Mutating a Minibinder against a Flavodoxin-like Domain Protein from Oenococcus

Target, a flavodoxin-like domain-containing protein from Oenococcus: MKALAKKFSTKIESVKVDIIYATITGNNELLANAVANEFKKRGQTPEIHEFDDTDIFDLEDSDIIVLVCYTYDNGSIPDESLDFFDDMQEIDWTDKICAILGSGDKFYGKDYCKAVDTFAEQIKKTGANLATSPVKIQLAPDESDAPAIKKCVSELLAASN

Starting design, an 83-residue minibinder: EESLKEEREELKEIAKEELKKFKEKIKKKKEKKEDPKKDVIKFLRKLRKALANYDLELRIFVLRWLVNELSKSKGFKPFFKFF

Backbone model:
Amino acid sequence: MKALAKKFSTKIESVKVDIIYATITGNNELLANAVANEFKKRGQTPEIHEFDDTDIFDLEDSDIIVLVCYTYDNGSIPDESLDFFDDMQEIDWTDKICAILGSGDKFYGKDYCKAVDTFAEQIKKTGANLATSPVKIQLAPDESDAPAIKKCVSELLAASN
Amino acid sequence: EESLKEEREELKEIAKEELKKFKEKIKKKKEKKEDPKKDVIKFLRKLRKALANYDLELRIFVLRWLVNELSKSKGFKPFFKFF
Repeated sequence: MKALAKKFSTKIESVKVDIIYATITGNNELLANAVANEFKKRGQTPEIHEFDDTDIFDLEDSDIIVLVCYTYDNGSIPDESLDFFDDMQEIDWTDKICAILGSGDKFYGKDYCKAVDTFAEQIKKTGANLATSPVKIQLAPDESDAPAIKKCVSELLAASN
Repeated sequence: EESLKEEREELKEIAKEELKKFKEKIKKKKEKKEDPKKDVIKFLRKLRKALANYDLELRIFVLRWLVNELSKSKGFKPFFKFF
């Protein structure tokens, strides 16, 4: 019993985590790093890349893909994410586990973090498991946002088992 | 520390010079009554990438300072509630 229990308690399987973000002044870069740090606390080694530096087809080996984006004027997605977003129409992510997060400003009312919802629908079209509810953060993430980020990472890792 | 303070001032001087160039460019567009919103986003993204060799905290500090400076300029104020 002790040897079997020790085996289960010390078995930590590594998964390939890729975090792809777009930011203007850094709020969404801070959010992407907060997600990455939570994965690191759980024994994972996430990679972080920007949308405009990422060929979506290089993510074939990813187990967990986390998208982090700002919302532009009239609720639109970042210009630098357009190619990635369009290419999602051509991929099959049925074996992938995904999340989408975004930092925005509630000043914009109904357009607040609308790009997060747009990406959530696109993720579903790929066949991916959208394992968490989309996460919407007001401005730069702070300690009050930690529970939502922890919950997101926990759900992603649970889905990968 | 004094080296971090010097880096902040160096980045501000870089940002000030780029802001001056940008304001001159955008002044002609404003005379034509063109919307500068996408130009501001492109400017901020270019500057952020040019600062990639600095620590994340330093880059964010300077970019937020620059956004604040832009918000003081007439015609930019409503735009910067966006960030």

All structures and binding effects described here are computed, not measured in a laboratory.

The modelled site on the target combines a loop around Thr23 to Gly26, the start of the helix that follows it (Asn27 to Leu30), a second loop around Tyr72 and Asp73, and a patch near Phe107 and Tyr108. Acidic residues, among them Glu29, Glu50, Asp52, Asp73 and Glu80, surround greasier spots such as Ile24 and Leu30. The binder meets this surface with helix 2, helix 3 and its C-terminal tail. In helix 2, Lys37, Lys38, Arg45, Arg48 and Lys49 pair with target acids, while Ile41 and Leu44 cover Ile24. In helix 3, Leu56, Ile60 and Leu63 lie along the Thr25 to Leu30 stretch. Each design below mutates the incumbent, the best design so far, and replaces it only if predicted binding is stronger.

1. The first design carries F79V, in the binder's tail. Predicted binding is essentially unchanged, so the starting design remains the incumbent. Phe79 only grazes the target's Tyr108, and Val79 has no lasting contact at all. Elsewhere, the binder's Ile41 loses its contact with Tyr72. A side chain that contributes so little probably has little to lose.

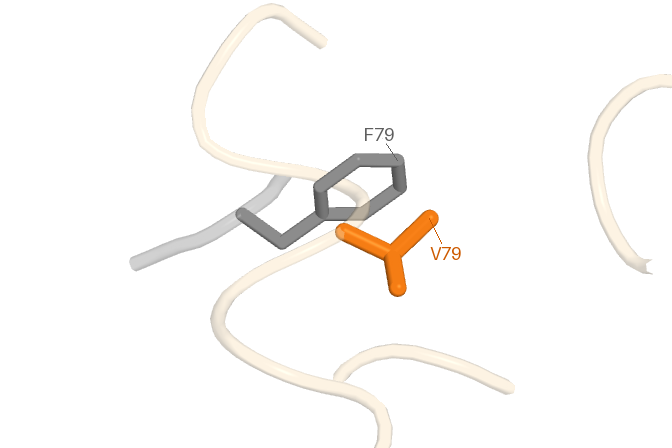
Close-up of F79V, with the old side chain in gray and the new one in orange; target residues would be blue, but none is close enough to be drawn. Each close-up shows one of several predicted models, with close polar atoms joined by dashes; the text follows the consensus of the predictions, so the two can differ.

2. This design pairs I41V in helix 2 with R64Q in helix 3. Predicted binding is stronger, and the design becomes the incumbent. Val41 keeps the contacts of Ile41 with the target's Ile24 and Tyr72. Arg64 hydrogen-bonds to Asn27; Gln64 does the same and adds a hydrogen bond and packing at Thr25. A neutral, polar side chain plausibly suits these two polar neighbors, though the mutations are not tested apart.

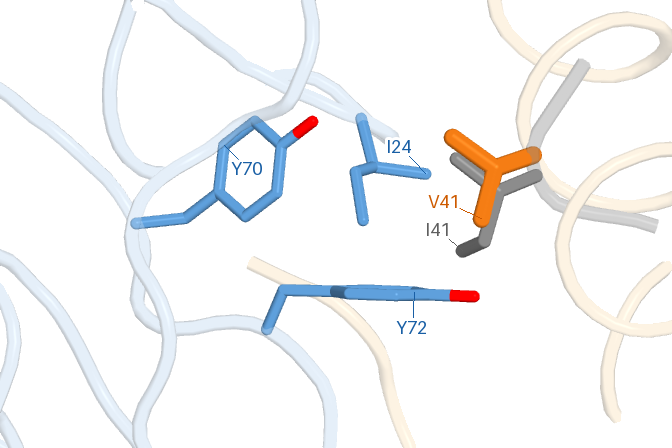
Close-up of I41V with target residues Ile24, Tyr70 and Tyr72.

3. K37R, at the start of helix 2, comes together with L56F in helix 3. Predicted binding is much weaker, and the incumbent stays. The direct contacts do not show why: Arg37 keeps the salt bridge to the target's Asp73, and Phe56 still covers Glu29 and Leu30. The losses lie elsewhere, as Gln64 lets go of Thr25 and Phe80 of Tyr108. The greater bulk of Phe56 may disturb the fit of helix 3, but that is a guess.

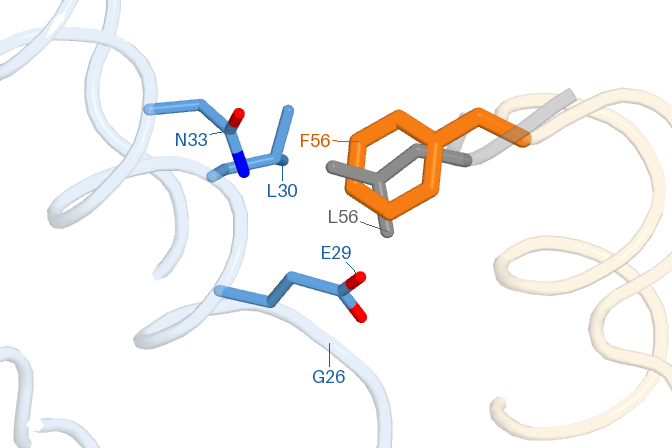
Close-up of L56F with target residues Gly26, Glu29, Leu30 and Asn33.

4. Next come R48E in helix 2 and F82Y in the tail. Predicted binding is much weaker, so the incumbent is kept. Arg48 forms salt bridges with the target's Glu29 and Glu50 and rests against Thr23, while Phe82 covers Ile24. Neither replacement settles into a reliable modelled position. Glu48 would put a negative charge beside two others, a likely source of repulsion; the share due to Tyr82 is unknown.

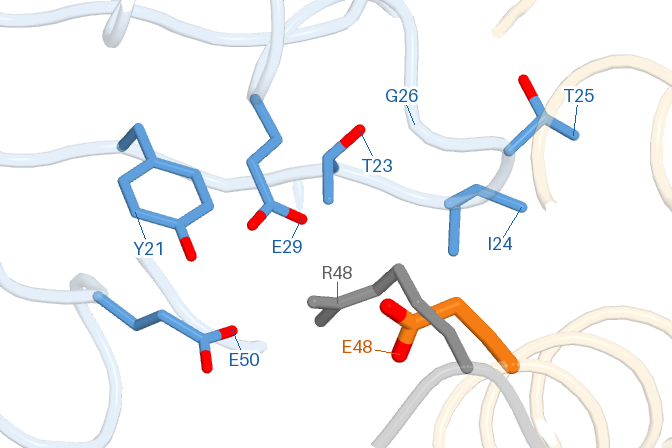
Close-up of R48E with target residues Tyr21, Thr23, Ile24, Thr25, Gly26, Glu29 and Glu50.

5. Here I60T in helix 3 is combined with K81Q in the tail. Predicted binding is stronger, and this design takes over as the incumbent. Ile60 sits against the target's Gly26 and Leu30; Thr60 keeps both and reaches Asn27. Residue 81 touches the target only lightly before and after. Phe82 gains Thr71 and Tyr108, although Arg45 and Lys49 lose salt bridges to Asp52. Thr60, small and partly polar, may suit the mixed surface around Asn27, but the pair shares the credit.

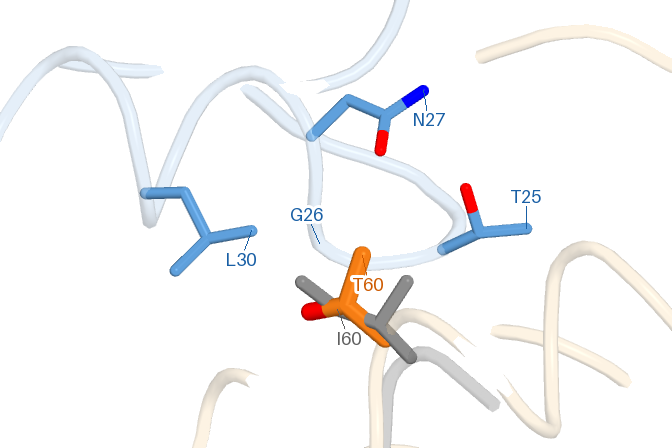
Close-up of I60T with target residues Thr25, Gly26, Asn27 and Leu30.

6. A single mutation, F82V, changes the tail. Predicted binding is about the same, and the incumbent stays. Phe82 lies against the target's Thr71, Asp105 and Tyr108. Val82 moves to Ile24 and Thr25, where its own backbone hydrogen-bonds to Thr25. Phe83 also picks up Asn27 and Asp105. One set of contacts seems to be traded for another of similar worth.

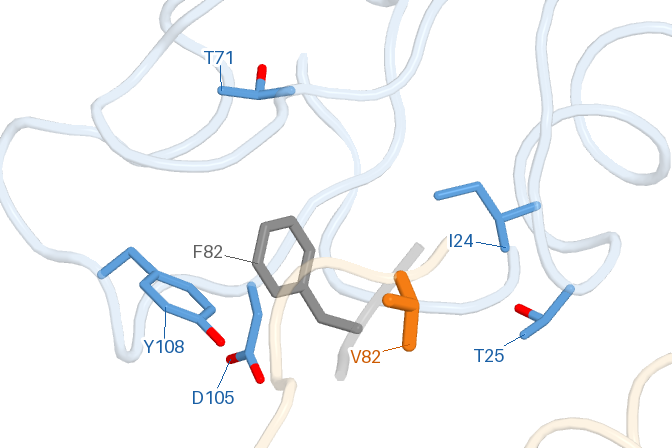
Close-up of F82V with target residues Ile24, Thr25, Thr71, Asp105 and Tyr108.

7. L44A in helix 2 is tried with F82M in the tail. Predicted binding is weaker, and the incumbent holds. Leu44 covers the target's Ile24, whereas Ala44 merely brushes Ile24 and Thr25. Met82 gives up the firm contacts of Phe82 and only skims Tyr70, Thr71 and Tyr72. Lost hydrophobic contact is the likely cause, with Ala44 simply too small to fill the space, but the two losses cannot be separated.

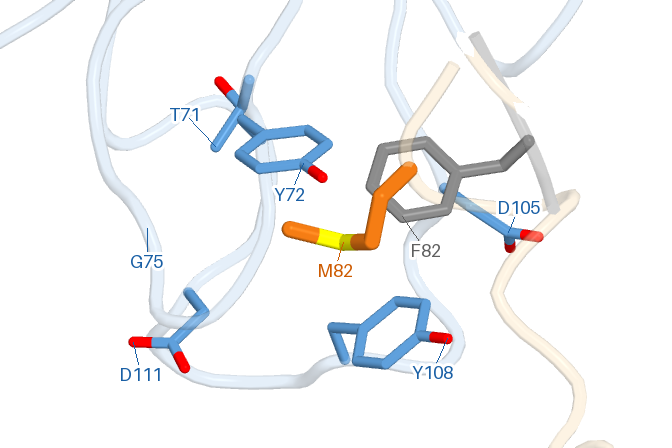
Close-up of F82M with target residues Thr71, Tyr72, Gly75, Asp105, Tyr108 and Asp111.

8. This design joins L63F in helix 3 to F83D at the last residue. Predicted binding is much weaker, and the incumbent remains. Phe63 still covers the target's Thr25, as Leu63 does. Phe83 rests on Ile24 and Tyr70, while Asp83 gains a wealth of hydrogen bonds, including side-chain bonds to Thr23, Thr25 and Asn28. On contacts alone this should look attractive, so they do not explain the result, and neither mutation can be singled out.

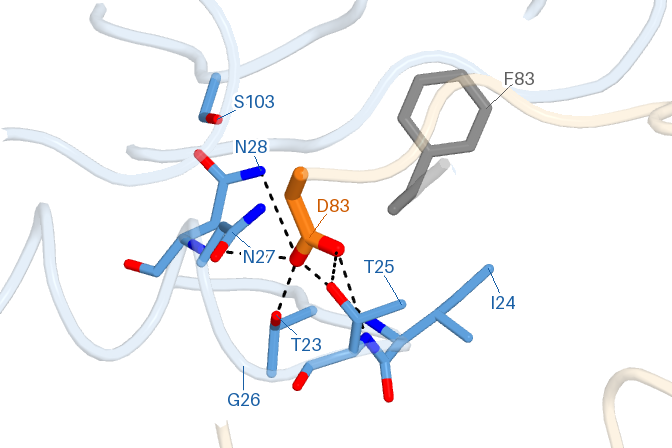
Close-up of F83D with target residues Thr23, Ile24, Thr25, Gly26, Asn27, Asn28 and Ser103.

9. Two helix 3 mutations, T60L and Q64F, go in together. Predicted binding is much weaker, and the incumbent is retained. Leu60 keeps the target's Gly26 and Leu30 but loses Asn27. Phe64 packs against Thr25 and Leu30 but gives up the hydrogen bond of Gln64 to Thr25. Farther away, Arg48 loses its salt bridge to Glu29. Replacing two polar side chains with greasy ones probably suits this partly polar surface poorly.

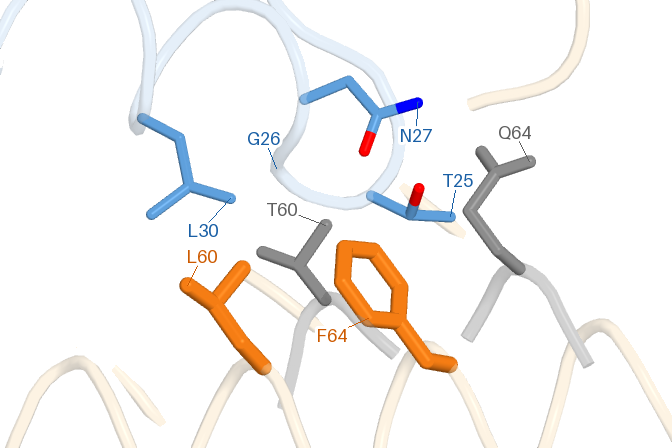
Close-up of T60L and Q64F with target residues Thr25, Gly26, Asn27 and Leu30.

10. Both mutations, F79H and F83I, fall in the tail. Predicted binding is stronger, and the design becomes the incumbent. His79 has no lasting contact, and the backbone hydrogen bond from residue 79 to the target's Tyr108 disappears. Ile83 leaves Ile24 and Tyr70 for Gly104, Asp105 and Tyr108. Meanwhile Arg45 regains its salt bridge to Asp52, an attraction of opposite charges that may help. Neither mutation can claim the gain alone.

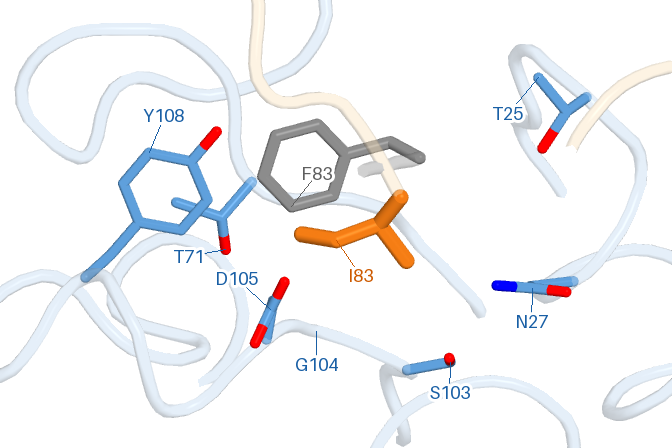
Close-up of F83I with target residues Thr25, Asn27, Thr71, Ser103, Gly104, Asp105 and Tyr108.

11. K46R and R48K both lie in helix 2. Predicted binding is much weaker, so the incumbent stays. Residue 46 has no lasting contact in either form. Arg48 bridges the target's Glu29 and Glu50 and packs against Thr23 and Thr25; Lys48 keeps only the Glu29 salt bridge. Arg45 also loses Asp52, and Lys49 loses Glu50. Lysine has the right charge, but its smaller charged group may not serve as many neighbors.

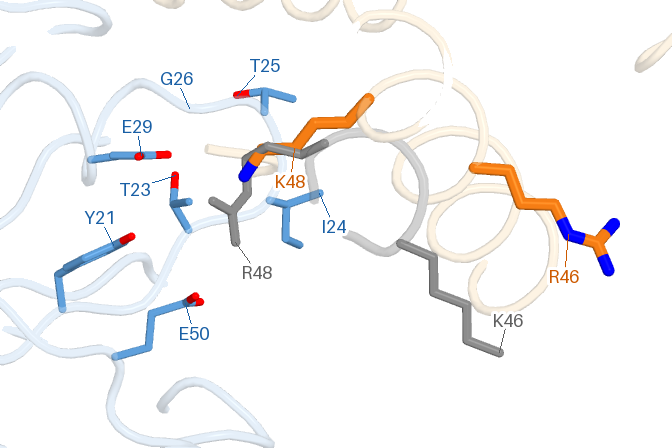
Close-up of R48K and K46R with target residues Tyr21, Thr23, Ile24, Thr25, Gly26, Glu29 and Glu50.

12. R48K returns, now with K74L in the loop after helix 3. Predicted binding is again much weaker, and the incumbent is unchanged. Residue 74 makes no lasting contact before or after. Lys48 only grazes the target's Thr23, Ile24, Glu29 and Glu50, and the salt bridges from Arg45 to Asp52 and Lys49 to Glu50 vanish once more. The weakened charge pairing is a reasonable suspect, though Leu74 is not excluded.

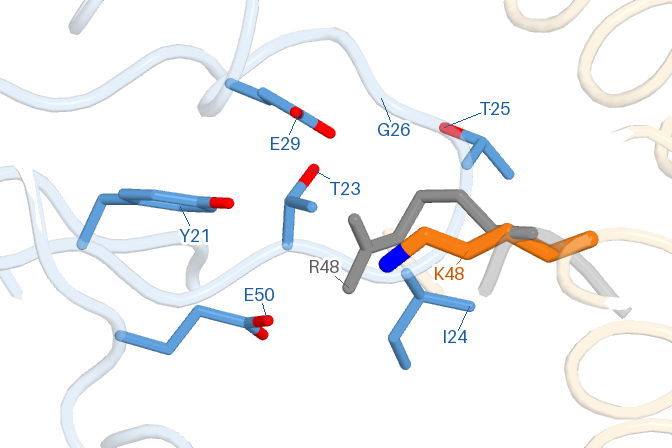
Close-up of R48K with target residues Tyr21, Thr23, Ile24, Thr25, Gly26, Glu29 and Glu50.

13. I83E is the only mutation here. Predicted binding is stronger, and this design becomes the incumbent. Ile83 lies against the target's Gly104, Asp105 and Tyr108. Glu83 instead turns to the Thr23 to Asn28 stretch, where its side chain hydrogen-bonds to Thr23, Thr25 and Asn28 and to several backbone positions. His79 now hydrogen-bonds to Asp105 and packs on Phe107 and Tyr108. A polar, charged side chain can form hydrogen bonds that isoleucine cannot, which probably explains the gain.

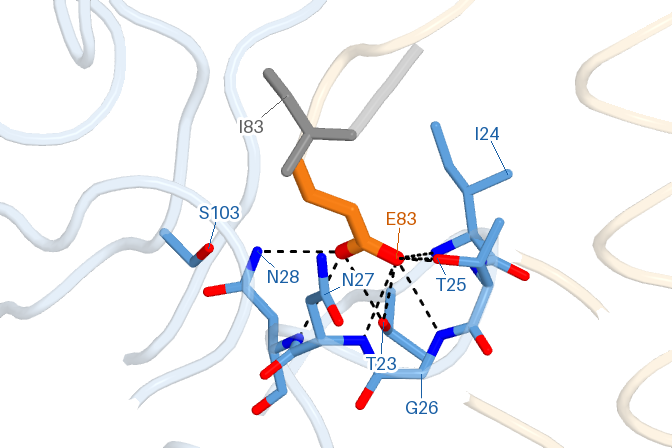
Close-up of I83E with target residues Thr23, Ile24, Thr25, Gly26, Asn27, Asn28 and Ser103.

14. P78R is combined with E83I, which puts isoleucine back at the last residue. Predicted binding is much weaker, and the incumbent stays. Arg78 barely reaches the target's Tyr108. Ile83 loses the whole hydrogen-bond network of Glu83 and rests only on Leu139. Lys38 also loses Tyr72 and its salt bridge to Asp79. The missing hydrogen bonds probably matter, but Arg78 may add to the harm.

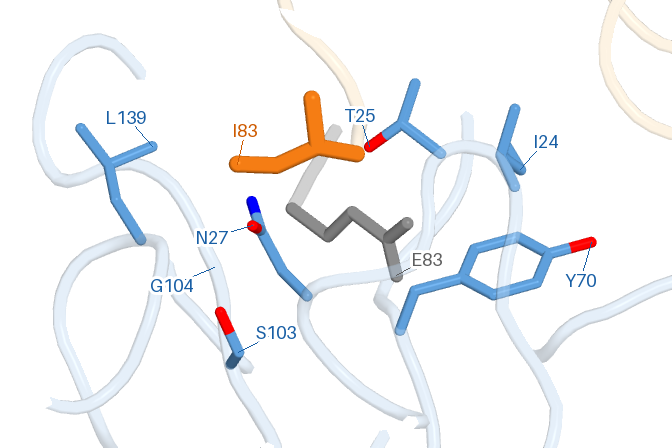
Close-up of E83I with target residues Ile24, Thr25, Asn27, Tyr70, Ser103, Gly104 and Leu139.

15. R48K appears with H79D in the tail. Predicted binding is much weaker, and the incumbent is kept. Lys48 holds the target's Glu29 but loses Glu50, Thr23 and Thr25. His79 hydrogen-bonds to Asp105 and packs on Phe107 and Tyr108; Asp79 just skims Asp73, Asn74 and Tyr108. A negative charge near Asp73 and Asp105 is probably unwelcome, but the blame is shared with Lys48.

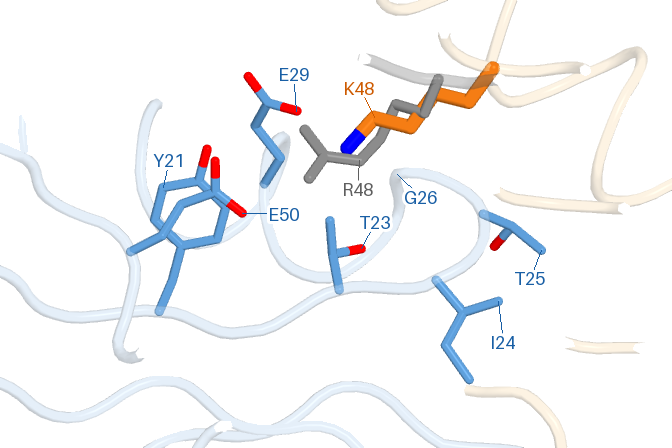
Close-up of R48K with target residues Tyr21, Thr23, Ile24, Thr25, Gly26, Glu29 and Glu50.

The incumbent from design 13 is therefore the overall best, with much stronger predicted binding than the starting design. It carries I41V, I60T, R64Q, F79H, K81Q and F83E.

Final design: EESLKEEREELKEIAKEELKKFKEKIKKKKEKKEDPKKDVVKFLRKLRKALANYDLELRTFVLQWLVNELSKSKGFKPHFQFE

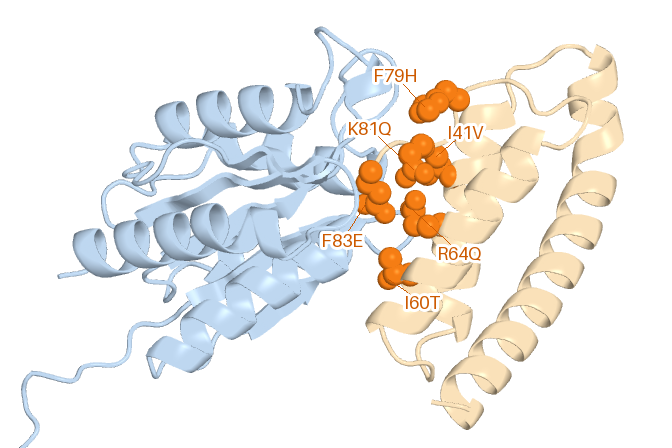
The whole final complex, with the target in pale blue, the binder in pale orange, and the side chains that differ from the start as orange spheres.

What this target wants from a binder, as far as the predictions show, is a positively charged helix 2. Lys37, Lys38, Arg45, Arg48 and Lys49 face the target's acids, and the predictions favor arginine at 48: glutamate and lysine there both accompany much weaker predicted binding, lysine with three different partner mutations, though never alone. Between these charges, the predictions favor modest hydrophobic side chains, valine at 41 and leucine at 44, against Ile24.

Helix 3 needs a mixture. Leu56 and Leu63 supply hydrophobic cover, and phenylalanine at either appears only in much weaker designs, always with a second mutation. Threonine at 60 and glutamine at 64 suit the partly polar stretch from Thr25 to Leu30 better than the greasy pair Leu60 and Phe64, although each position was only ever changed alongside another.

In the tail, residue 83 gives the clearest lesson, because I83E was tested alone: the predictions favor glutamate, which hydrogen-bonds along the Thr23 to Asn28 stretch. Aspartate is not a proven substitute, since it came with L63F in a much weaker design. Position 82 tolerates valine in place of phenylalanine, and histidine at 79 finds good contacts once Glu83 is present. What to avoid is negative charge beside the target's acids, as at 48 and probably 79. The binder's Asp35, still close to the target's Asp73, is a remaining like-charge contact of that kind.